# Worked Questions on a Nanobody Interface with a ClpS-Core Protein

The target is the adaptor protein ClpS core domain-containing protein from Verrucomicrobiota, and the binder is a nanobody; residues are numbered sequentially along each chain.

Target sequence: MIPPADIRCATAPVRPRQPRVAPHQPRVQPLTAPPALEPPWHVILLDDSVHSFDYVIEMLNVIFGHSPDLGKRMADEVNEKGRVIVATVHKELAELRQQQIEEYGPDPRVPECKVSMRATIECSE
Starting nanobody sequence: QVQLVETGGGLVQPGGSLRLSCTASGFTLYESPMTWYRQAPGKQRELVAVIFGSGDFTNYTDSVRGRFTISRDNTKNMVYLQMNSLKPEDTAVYYCNVQGNTSWGQGTQVTVSS

The predicted pose of the binder on its target:
């Protein structure tokens, strides 16, 4: 159940939800969007049963520059919780990162895999 | 099935330059990212650089940042890796691949030695 998907950064005038505490790994998070103009957006990787841990670690390194250790922690989280925030960036970059995840391609380690993983974006507030 | 041919390797002095080329045939994966990997003796194959098709997005492993440039020529179905300011630790067999492809080319040897 995801009620926060109804919260829109541009259209939510008065209802601040509790501020999300940013994860303590955003050293690669770009600071390109000022929070005062538009809030940042989360890029969220969604779990599936067809992609390997090594695929996720590689993909996050390629697209986001995440270290293998950080990628492993994110892979563990998506496996456990079904989703993980992999970056928090301004909206246009979040849309591009979502597209890149979905373009990355099938996992060659899994012969049956014919698709990319999926991602979504959501407003951080 | 995609086939990959890497060329352009050789012996070069530290500080020198090489340009690697990758020809892909098969035409089934031209929307997928193209990636250069390298494998040094006794080490695992590691990612070096990636280029995404339509977005001109590129990324690099930290050790080559600012020295290597990946590029793509879609009209020739080729990917390049321009390697400048080469160091001995860049010595490896270099491979290109298309994401999702399980076959590897022969690779091209790059040796950086005084």
């Amino acid at each position: 159940m995801i009620p926060p998907a109804d919260i829109r950064c541009a259209t939510a005038p008065v209802r601040p939800r509790q501020p999300r505490v940013a994860p303590h790994q955003p050293r690669v998070q770009p600071l390109t969007a000022p929070p005062a103009l538009e809030p940042p957006w989360h890029v969220i990787l969604l779990d599936d049963s067809v992609h390997s841990f090594d695929y996720v670690i590689e993909m996050l390194n390629v697209i986001f520059g995440h270290s293998p250790d950080l990628g492993k922690r994110m892979a563990d989280e998506v496996n456990e919780k079904g989703r993980v925030i992999v970056a928090t960036v301004h909206k246009e970059l979040a849309e591009l990162r979502q597209q890149q995840i979905e373009e990355y391609g099938p996992d060659p380690r899994v012969p049956e895999c014919k698709v990319s993983m999926r991602a979504t974006i959501e407003c951080s507030e | 099935q995609v086939q990959l041919v890497e060329t352009g390797g050789g012996l070069v002095q530290p500080g020198g330059s090489l340009r690697l080329s990758c020809t892909a045939s098969g035409f089934t994966l031209y929307e997928s990212p193209m990636t250069w990997y390298r494998q040094a003796p006794g080490k695992q194959r590691e990612l070096v650089a990636v280029i995404f098709g339509s977005g001109d997005f590129t990324n690099y492993t930290d050790s080559v940042r600012g020295r290597f440039t990946i590029s793509r020529d879609n009209t020739k179905n080729m990917v390049y890796l321009q390697m400048n300011s080469l160091k001995p630790e860049d010595t490896a067999v270099y491979y290109c691949n298309v994401q999702g492809n399980t076959s590897w080319g022969q690779g091209t040897q790059v040796t950086v030695s005084s």

Every structure and every outcome below is computed, read from predicted models of the binding interface, and none has been measured.

## The second loop over Val62

If the binder carried p.Val50Met, in CDR2, would its predicted binding to the target get stronger?

Result: No, it is predicted to weaken instead, and the starting design stays the best design so far. Binder Val50 rests against target Val62, a small nonpolar contact. With Met50 the model no longer settles on a reliable placement, so no new contact can be described. Methionine is also nonpolar but longer, so its extra length is a plausible reason for the loss.

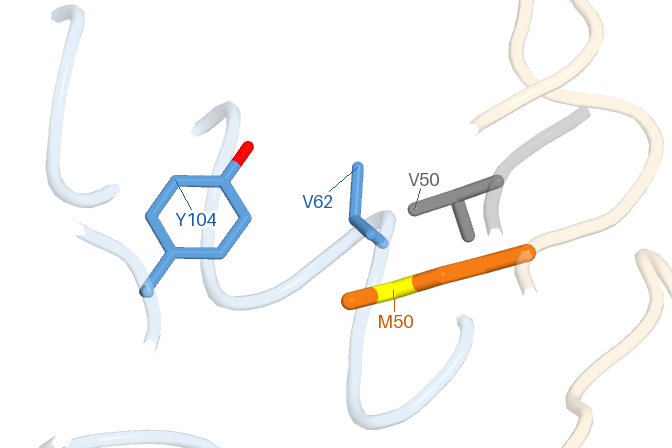
Close-up of p.Val50Met, with the old side chain in gray, the new one in orange, and target residues Val62 and Tyr104 in blue. Here and below, any dashes link polar atoms that lie close in one sampled model; the text follows the consensus of the predictions, so the two can differ.

## The tip of the third loop

Hypothetically, would p.Gln99Pro, in CDR3, make this binder worse at binding the target in the predictions, or better?

Result: Better, by prediction, and this mutant becomes the best design so far. Both Gln99 and its replacement Pro99 lie against target Tyr104. Next door, the backbone of binder Gly100 gains a hydrogen bond to target Glu58. There are losses too: binder Phe52 no longer touches Val62, binder Asn59 gives up its hydrogen bond to the Val62 backbone, and binder Thr102 leaves Pro108. The gain may come from placing a compact, nonpolar residue beside an aromatic ring.

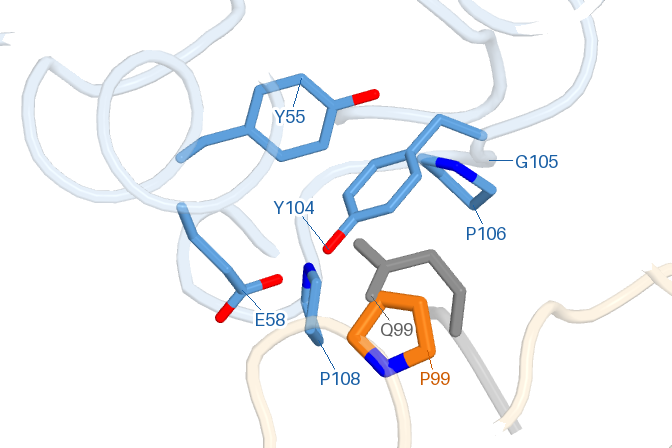
Close-up of p.Gln99Pro, with target residues Tyr55, Glu58, Tyr104, Gly105, Pro106 and Pro108 drawn.

May I ask you to tell me whether the p.Gly100Phe variant, one residue further along CDR3, is predicted to bind the target less or more avidly than the best design so far?

Result: Less avidly, according to the prediction, so Gly100 is kept. Glycine has no side chain to offer, and its contribution is the backbone hydrogen bond to target Glu58. Phe100 keeps that bond and adds contacts with target Tyr55, Glu58, Tyr104, Pro108 and Arg109. The contact list grows while the predicted result falls, so the contacts do not explain this outcome.

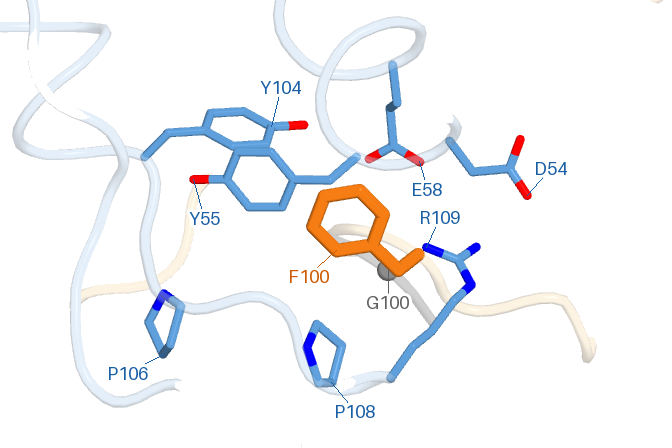
Close-up of p.Gly100Phe, with target residues Asp54, Tyr55, Glu58, Tyr104, Pro106, Pro108 and Arg109 drawn.

If the binder carried p.Gly100Glu instead, would its predicted binding to the target get stronger?

Result: No, the prediction is that it would weaken, and by a large margin; Gly100 stays. The model finds no dependable placement for this mutant, and the backbone hydrogen bond to target Glu58 can no longer be counted on. A likely reason is charge: Glu100 would bring a negative group close to Glu58, which is also negative, in a neighborhood that includes the rings of Tyr55 and Tyr104.

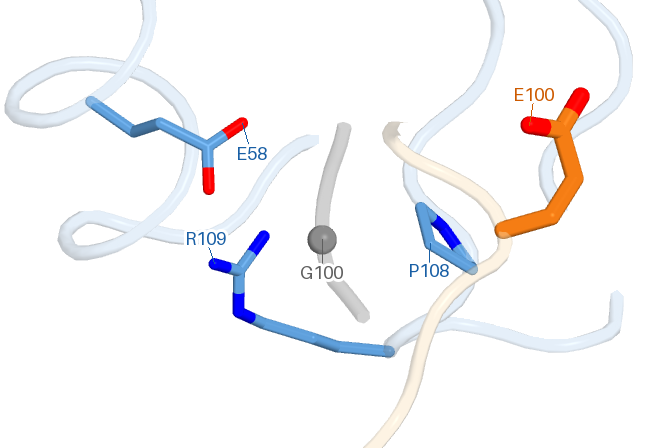
Close-up of p.Gly100Glu laid onto the earlier design's pose, with target residues Glu58, Pro108 and Arg109 drawn.

Would p.Pro99Arg make this binder worse or better at binding the target, as far as the model can tell?

Result: Worse, and far worse, in the prediction. Pro99 therefore remains in the best design so far. It sits against target Tyr104, and with Arg99 that arrangement is lost, leaving no trustworthy pose. Arginine is much larger than proline and carries a positive charge, and either property could be what this position fails to accommodate.

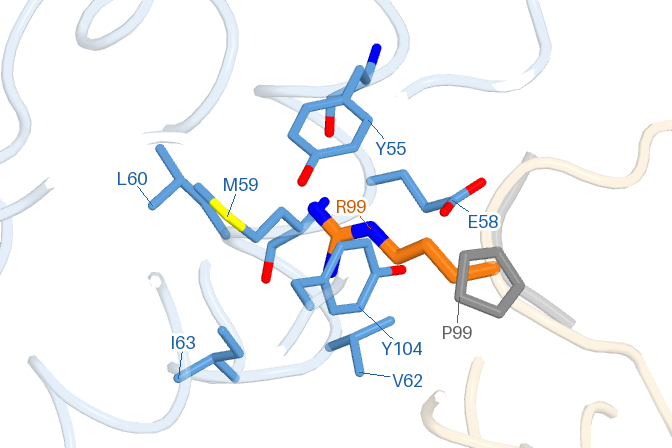
Close-up of p.Pro99Arg laid onto the earlier design's pose, with target residues Tyr55, Glu58, Met59, Leu60, Val62, Ile63 and Tyr104 drawn.

## The first and second loops around Val62

Can you say whether the p.Thr35Tyr variant, changed in CDR1, is predicted to bind the target less or more avidly than the best design so far?

Result: Much less avidly, by prediction, and the substitution is dropped. Binder Thr35 is a small residue in contact with target Val62. Tyr35 leaves the model without a clear answer about how the two proteins meet. The probable difficulty is size, since a tyrosine ring needs far more room than a threonine side chain.

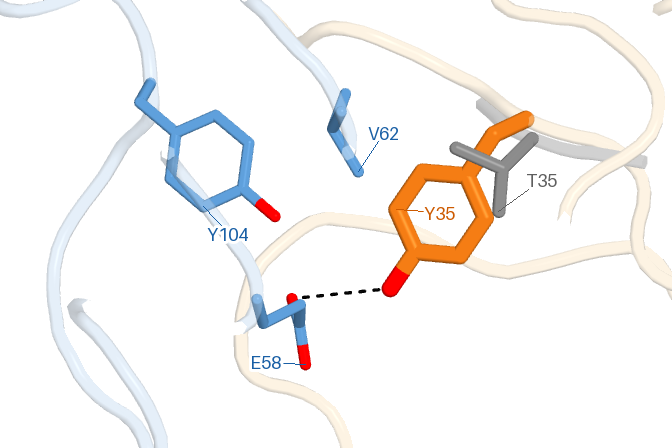
Close-up of p.Thr35Tyr, with target residues Glu58, Val62 and Tyr104 drawn.

If the binder carried p.Val50Trp, would the predicted binding get stronger?

Result: No, it is predicted to become far weaker, and Val50 is retained. This residue still touches target Val62 in the best design so far. With Trp50 the predicted complex loses its definition. Methionine at the same position also does worse, and both replacements are nonpolar but larger than valine. That pattern suggests limited space here, not a dislike of nonpolar chemistry.

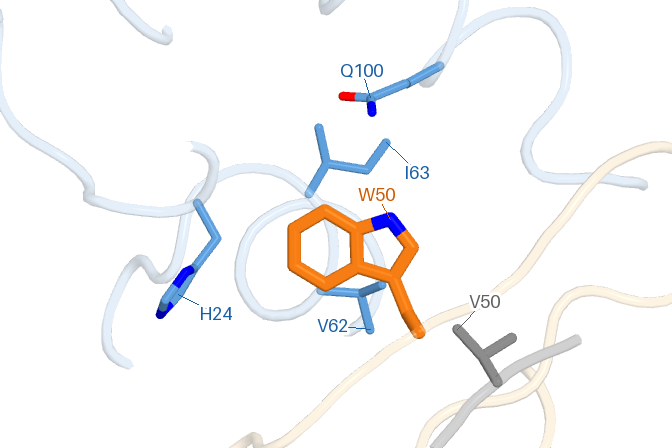
Close-up of p.Val50Trp, with target residues His24, Val62, Ile63 and Gln100 drawn.

## The surface around Tyr104

Hypothetically, would p.Pro99Leu be predicted to make this binder worse at binding the target, or better?

Result: Worse, again by a large predicted margin, so Pro99 stays in place. Its contact with target Tyr104 is not replaced by anything the model can place with confidence. Leucine is nonpolar, as proline is, so losing nonpolar character cannot be the cause. Leucine is bulkier and more flexible, which may be why it does not substitute for the compact proline ring.

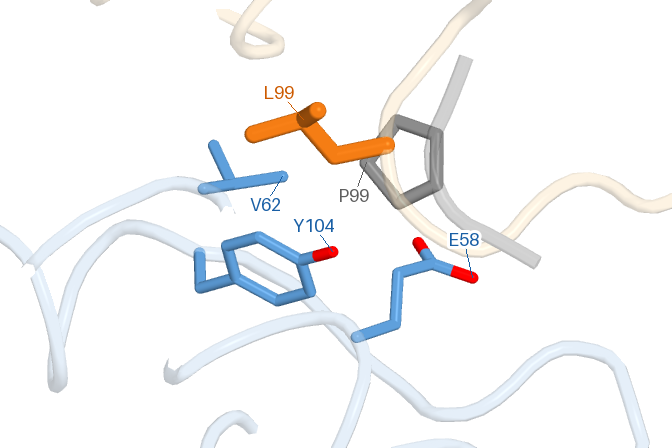
Close-up of p.Pro99Leu, with target residues Glu58, Val62 and Tyr104 drawn.

Is the p.Phe52Thr variant, changed in CDR2, predicted to bind the target less or more avidly than the best design so far?

Result: Far less avidly, on the model's account, and Phe52 is kept. Its ring reaches three target residues, Ile63, Gln100 and Tyr104. Thr52 leaves no reliable pose in which any of these contacts can be confirmed. Threonine is smaller, partly polar and has no aromatic ring, so it probably cannot cover the same surface.

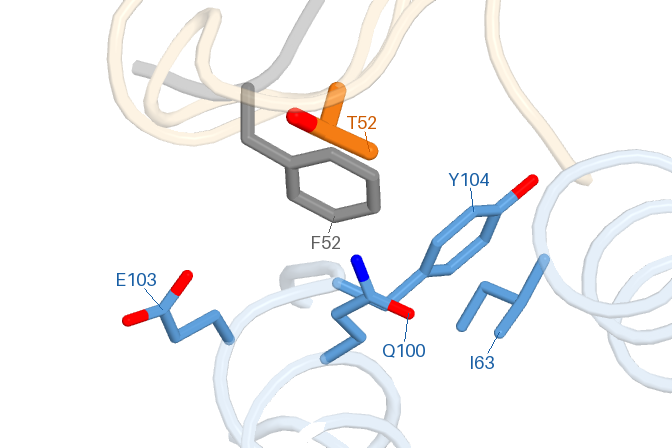
Close-up of p.Phe52Thr, with target residues Ile63, Gln100, Glu103 and Tyr104 drawn.

If the binder carried p.Pro99Tyr, putting an aromatic residue near Tyr104, would its predicted binding get stronger?

Result: No, it is predicted to be far weaker, and the mutant is not carried forward. Pro99 touches target Tyr104, but the model cannot place Tyr99 there with any assurance. Arginine, leucine and tyrosine all fail at this position, despite being charged, nonpolar and aromatic respectively. What they share is being larger than proline, so bulk is the simplest inference.

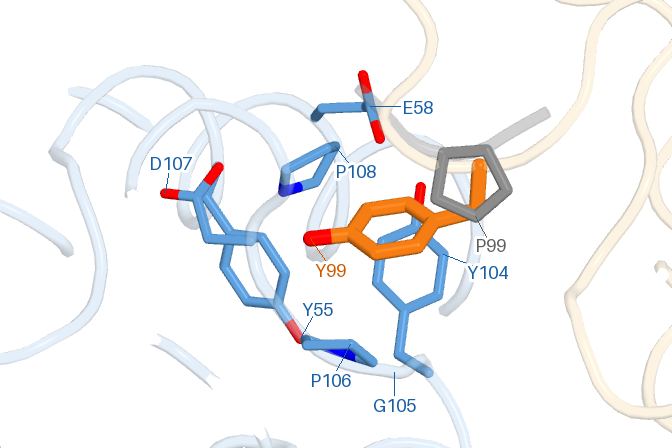
Close-up of p.Pro99Tyr laid onto the earlier design's pose, with target residues Tyr55, Glu58, Tyr104, Gly105, Pro106, Asp107 and Pro108 drawn.

Would p.Pro33Asn, in CDR1, make the binder worse or better at binding the target, by prediction?

Result: Worse, by a large predicted margin, so the best design so far keeps Pro33. This binder proline also lies against target Tyr104, approaching from the first loop. With Asn33 the complex is no longer predicted clearly. Asparagine is polar where proline is nonpolar, which probably makes it a poorer partner for the tyrosine ring.

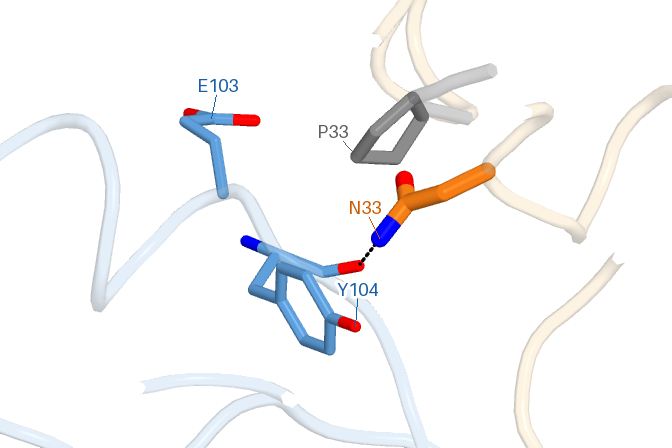
Close-up of p.Pro33Asn, with target residues Glu103 and Tyr104 drawn.

## The margins of the first two loops

May I ask whether the p.Tyr30Ser variant, changed in CDR1, is predicted to bind the target less or more avidly than the best design so far?

Result: Equally avidly, or nearly so, in the prediction; with no gain to show, the substitution is not adopted. Tyr30 has no lasting contact with the target, and neither does Ser30. Removing a large aromatic side chain probably costs little here because it is not touching the target in the first place.

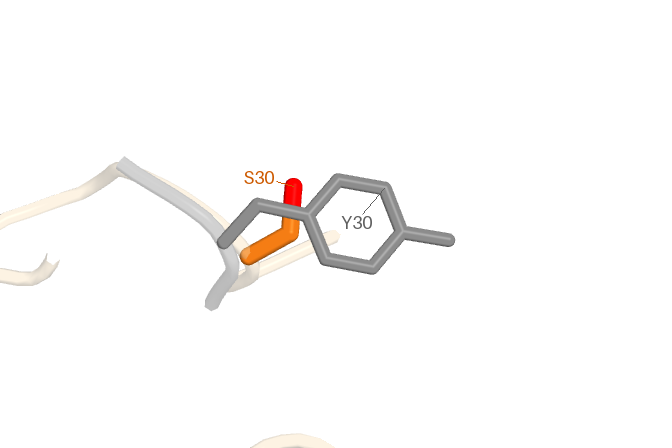
Close-up of p.Tyr30Ser, where no target residue is close enough to be drawn.

If the binder carried p.Asn59Met, in CDR2, would its predicted binding to the target get stronger?

Result: No, the predicted binding weakens, and Asn59 stays. In the best design so far this asparagine makes only slight contact with target Val62, Ile63 and Arg97; the hydrogen bond it had in the starting design is already gone. Met59 nevertheless leaves the pose uncertain. Losing a polar side chain may matter, but contacts this light do not settle the question.

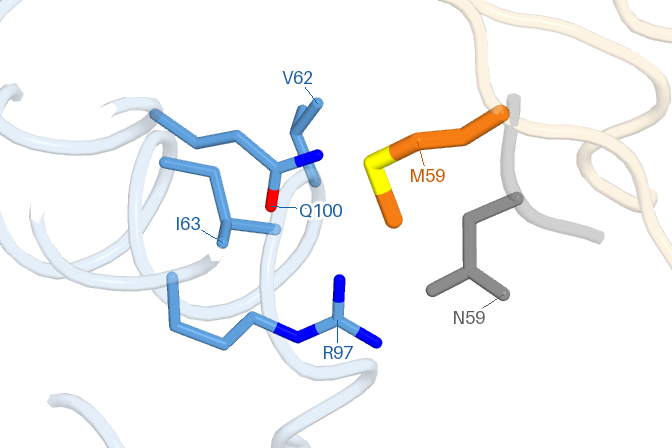
Close-up of p.Asn59Met, with target residues Val62, Ile63, Arg97 and Gln100 drawn.

## The third loop beside Tyr55 and Pro108, and the first loop behind it

Hypothetically, would p.Gly100Pro, which places two prolines side by side in CDR3, be predicted to make the binder worse or better?

Result: Better, by prediction, and this mutant becomes the best design so far. Gly100 offers only its backbone hydrogen bond to target Glu58. Pro100 instead touches target Tyr55, Tyr104, Gly105 and Pro108. The neighboring binder Asn101 now contacts Glu58 and takes over a backbone hydrogen bond to it, and binder Thr102 regains Pro108, while binder Pro33 loses Tyr104. A compact nonpolar residue seems to suit this spot better than the larger phenylalanine or the charged glutamate.

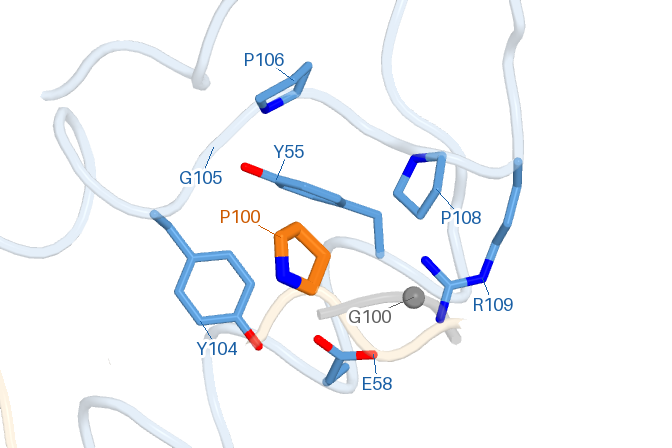
Close-up of p.Gly100Pro, with target residues Tyr55, Glu58, Tyr104, Gly105, Pro106, Pro108 and Arg109 drawn.

Is the p.Leu29Val variant, changed in CDR1, predicted to bind the target less or more avidly than the best design so far?

Result: More avidly, according to the prediction, so Val29 is carried forward. Neither Leu29 nor Val29 keeps a steady contact with the target. Elsewhere, binder Asn101 loses both its contact and its backbone hydrogen bond with target Glu58, and binder Thr102 exchanges Pro108 for Arg109. That is more lost than gained, so the contacts do not explain the improvement.

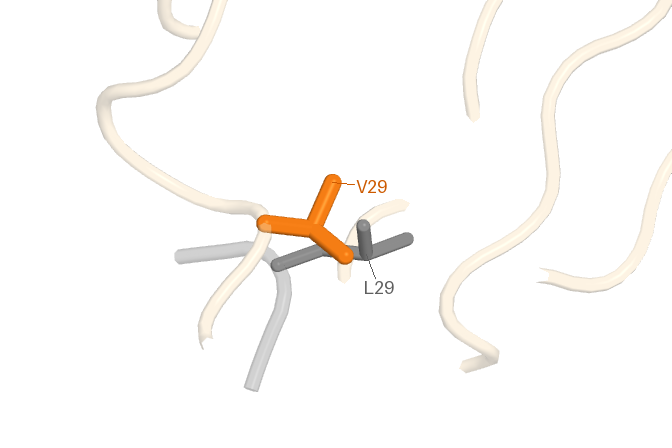
Close-up of p.Leu29Val, where no target residue is close enough to be drawn.

## The second loop along Ile63, Arg97 and Gln100

If the binder carried p.Phe52Ile, would its predicted binding to the target get stronger?

Result: No, it is predicted to weaken greatly, and Phe52 remains. In the best design so far its ring touches target Val62, Ile63 and Gln100. Ile52 is nonpolar too, yet the model cannot hold the complex in a well-defined arrangement. Since threonine also fails here, the missing aromatic ring is a reasonable common explanation.

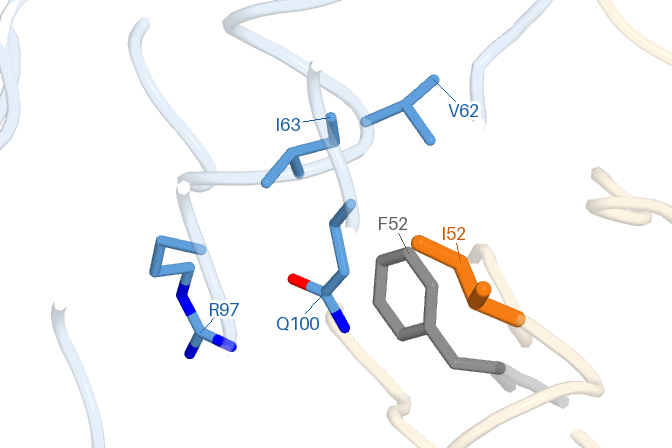
Close-up of p.Phe52Ile, with target residues Val62, Ile63, Arg97 and Gln100 drawn.

Would p.Phe57Glu, also in CDR2, make this binder worse or better at binding the target, in the model's view?

Result: Better, and far better, by prediction; Glu57 enters the best design so far. Phe57 has only a faint contact with target Leu96. Glu57 forms a salt bridge with target Arg97 and a hydrogen bond to target Gln100. The likely reason is complementary charge: a negative side chain meets a positive one where the phenylalanine has little to hold.

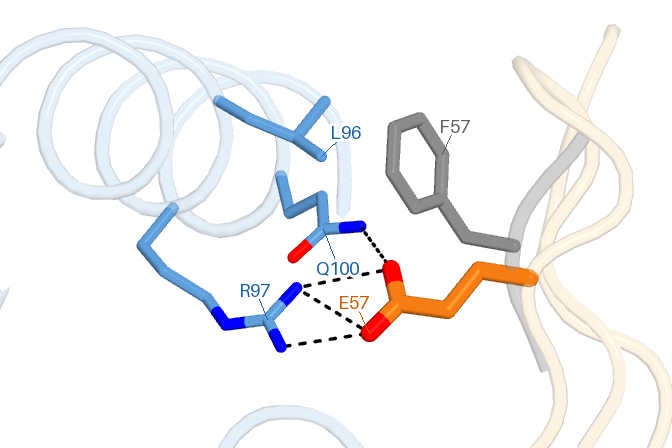
Close-up of p.Phe57Glu, with target residues Leu96, Arg97 and Gln100 drawn.

Is the p.Phe52Leu variant predicted to bind the target less or more avidly than the best design so far?

Result: Far less avidly, by prediction, and Phe52 is kept once more. It now touches target Ile63 and Gln100, and Leu52 provides no dependable replacement for those contacts. Leucine, isoleucine and threonine differ in shape and polarity, but none has an aromatic ring, which again points to the ring as the feature that matters.

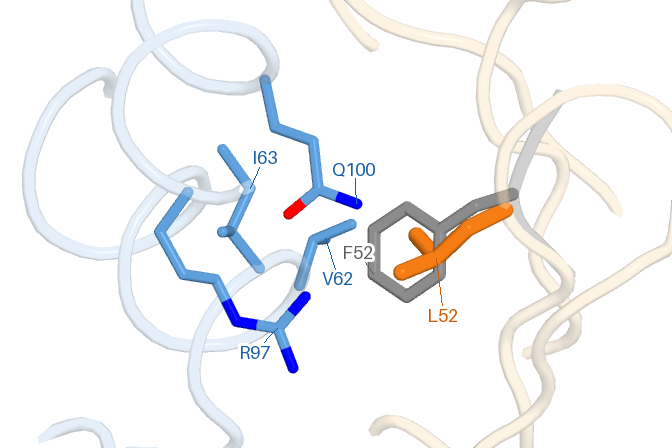
Close-up of p.Phe52Leu laid onto the earlier design's pose, with target residues Val62, Ile63, Arg97 and Gln100 drawn.

## The corner formed by Tyr55, Tyr104 and Pro108

If the binder carried p.Pro100Lys, in CDR3, would its predicted binding to the target get stronger?

Result: No, the prediction is a much weaker binder, and Pro100 stays. Pro100 touches target Tyr55, Tyr104, Gly105 and Pro108, whereas Lys100 keeps only a marginal contact with Pro108. Binder Pro33 regains Tyr104, but binder Thr102 loses Arg109. A long, charged side chain probably fits this largely nonpolar corner poorly.

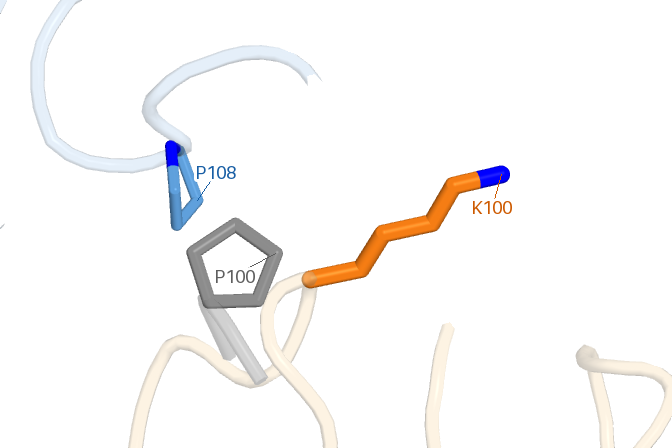
Close-up of p.Pro100Lys, with the old binder laid onto the new pose and target residue Pro108 drawn.

## The finished interface

The best design overall is the one carrying p.Gln99Pro/p.Gly100Pro/p.Leu29Val/p.Phe57Glu. It is predicted to be far better than the starting nanobody, and its modelled interface is confident.

Final nanobody sequence: QVQLVETGGGLVQPGGSLRLSCTASGFTVYESPMTWYRQAPGKQRELVAVIFGSGDETNYTDSVRGRFTISRDNTKNMVYLQMNSLKPEDTAVYYCNVPPNTSWGQGTQVTVSS

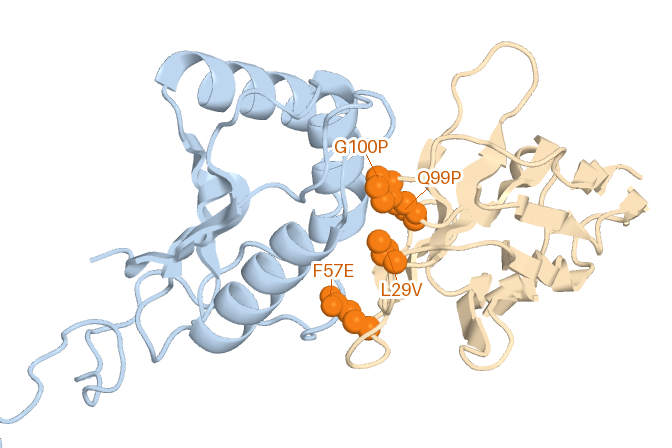
The whole final complex, with the target in pale blue, the binder in pale orange, and the side chains that differ from the start as orange spheres.

## What this target wants from a binder

The predictions favor a binder that matches three neighboring areas of the target. Around target Val62, they favor small residues at binder positions 35 and 50: tyrosine at 35 and methionine or tryptophan at 50 all do worse. Leu47 also touches Val62 in the final model, but no substitution tests it.

Along target Ile63 and Gln100, they favor an aromatic residue at position 52, where threonine, isoleucine and leucine all fail badly. Close by, a negative side chain at position 57 is favored, because it can pair with target Arg97.

Against target Tyr104 and the Tyr55–Pro108 corner, they favor compact prolines at positions 99 and 100. Bulk is best avoided at both, and so is charge. At position 100, phenylalanine shows that more contacts need not mean a better prediction. Proline is also favored over asparagine at position 33, although its contact with Tyr104 comes and goes between models.

Some lessons stay open. Asparagine is preferred to methionine at position 59 for reasons the contacts leave unclear. Position 30 tolerates serine without a predicted gain, and valine at position 29 helps without touching the target.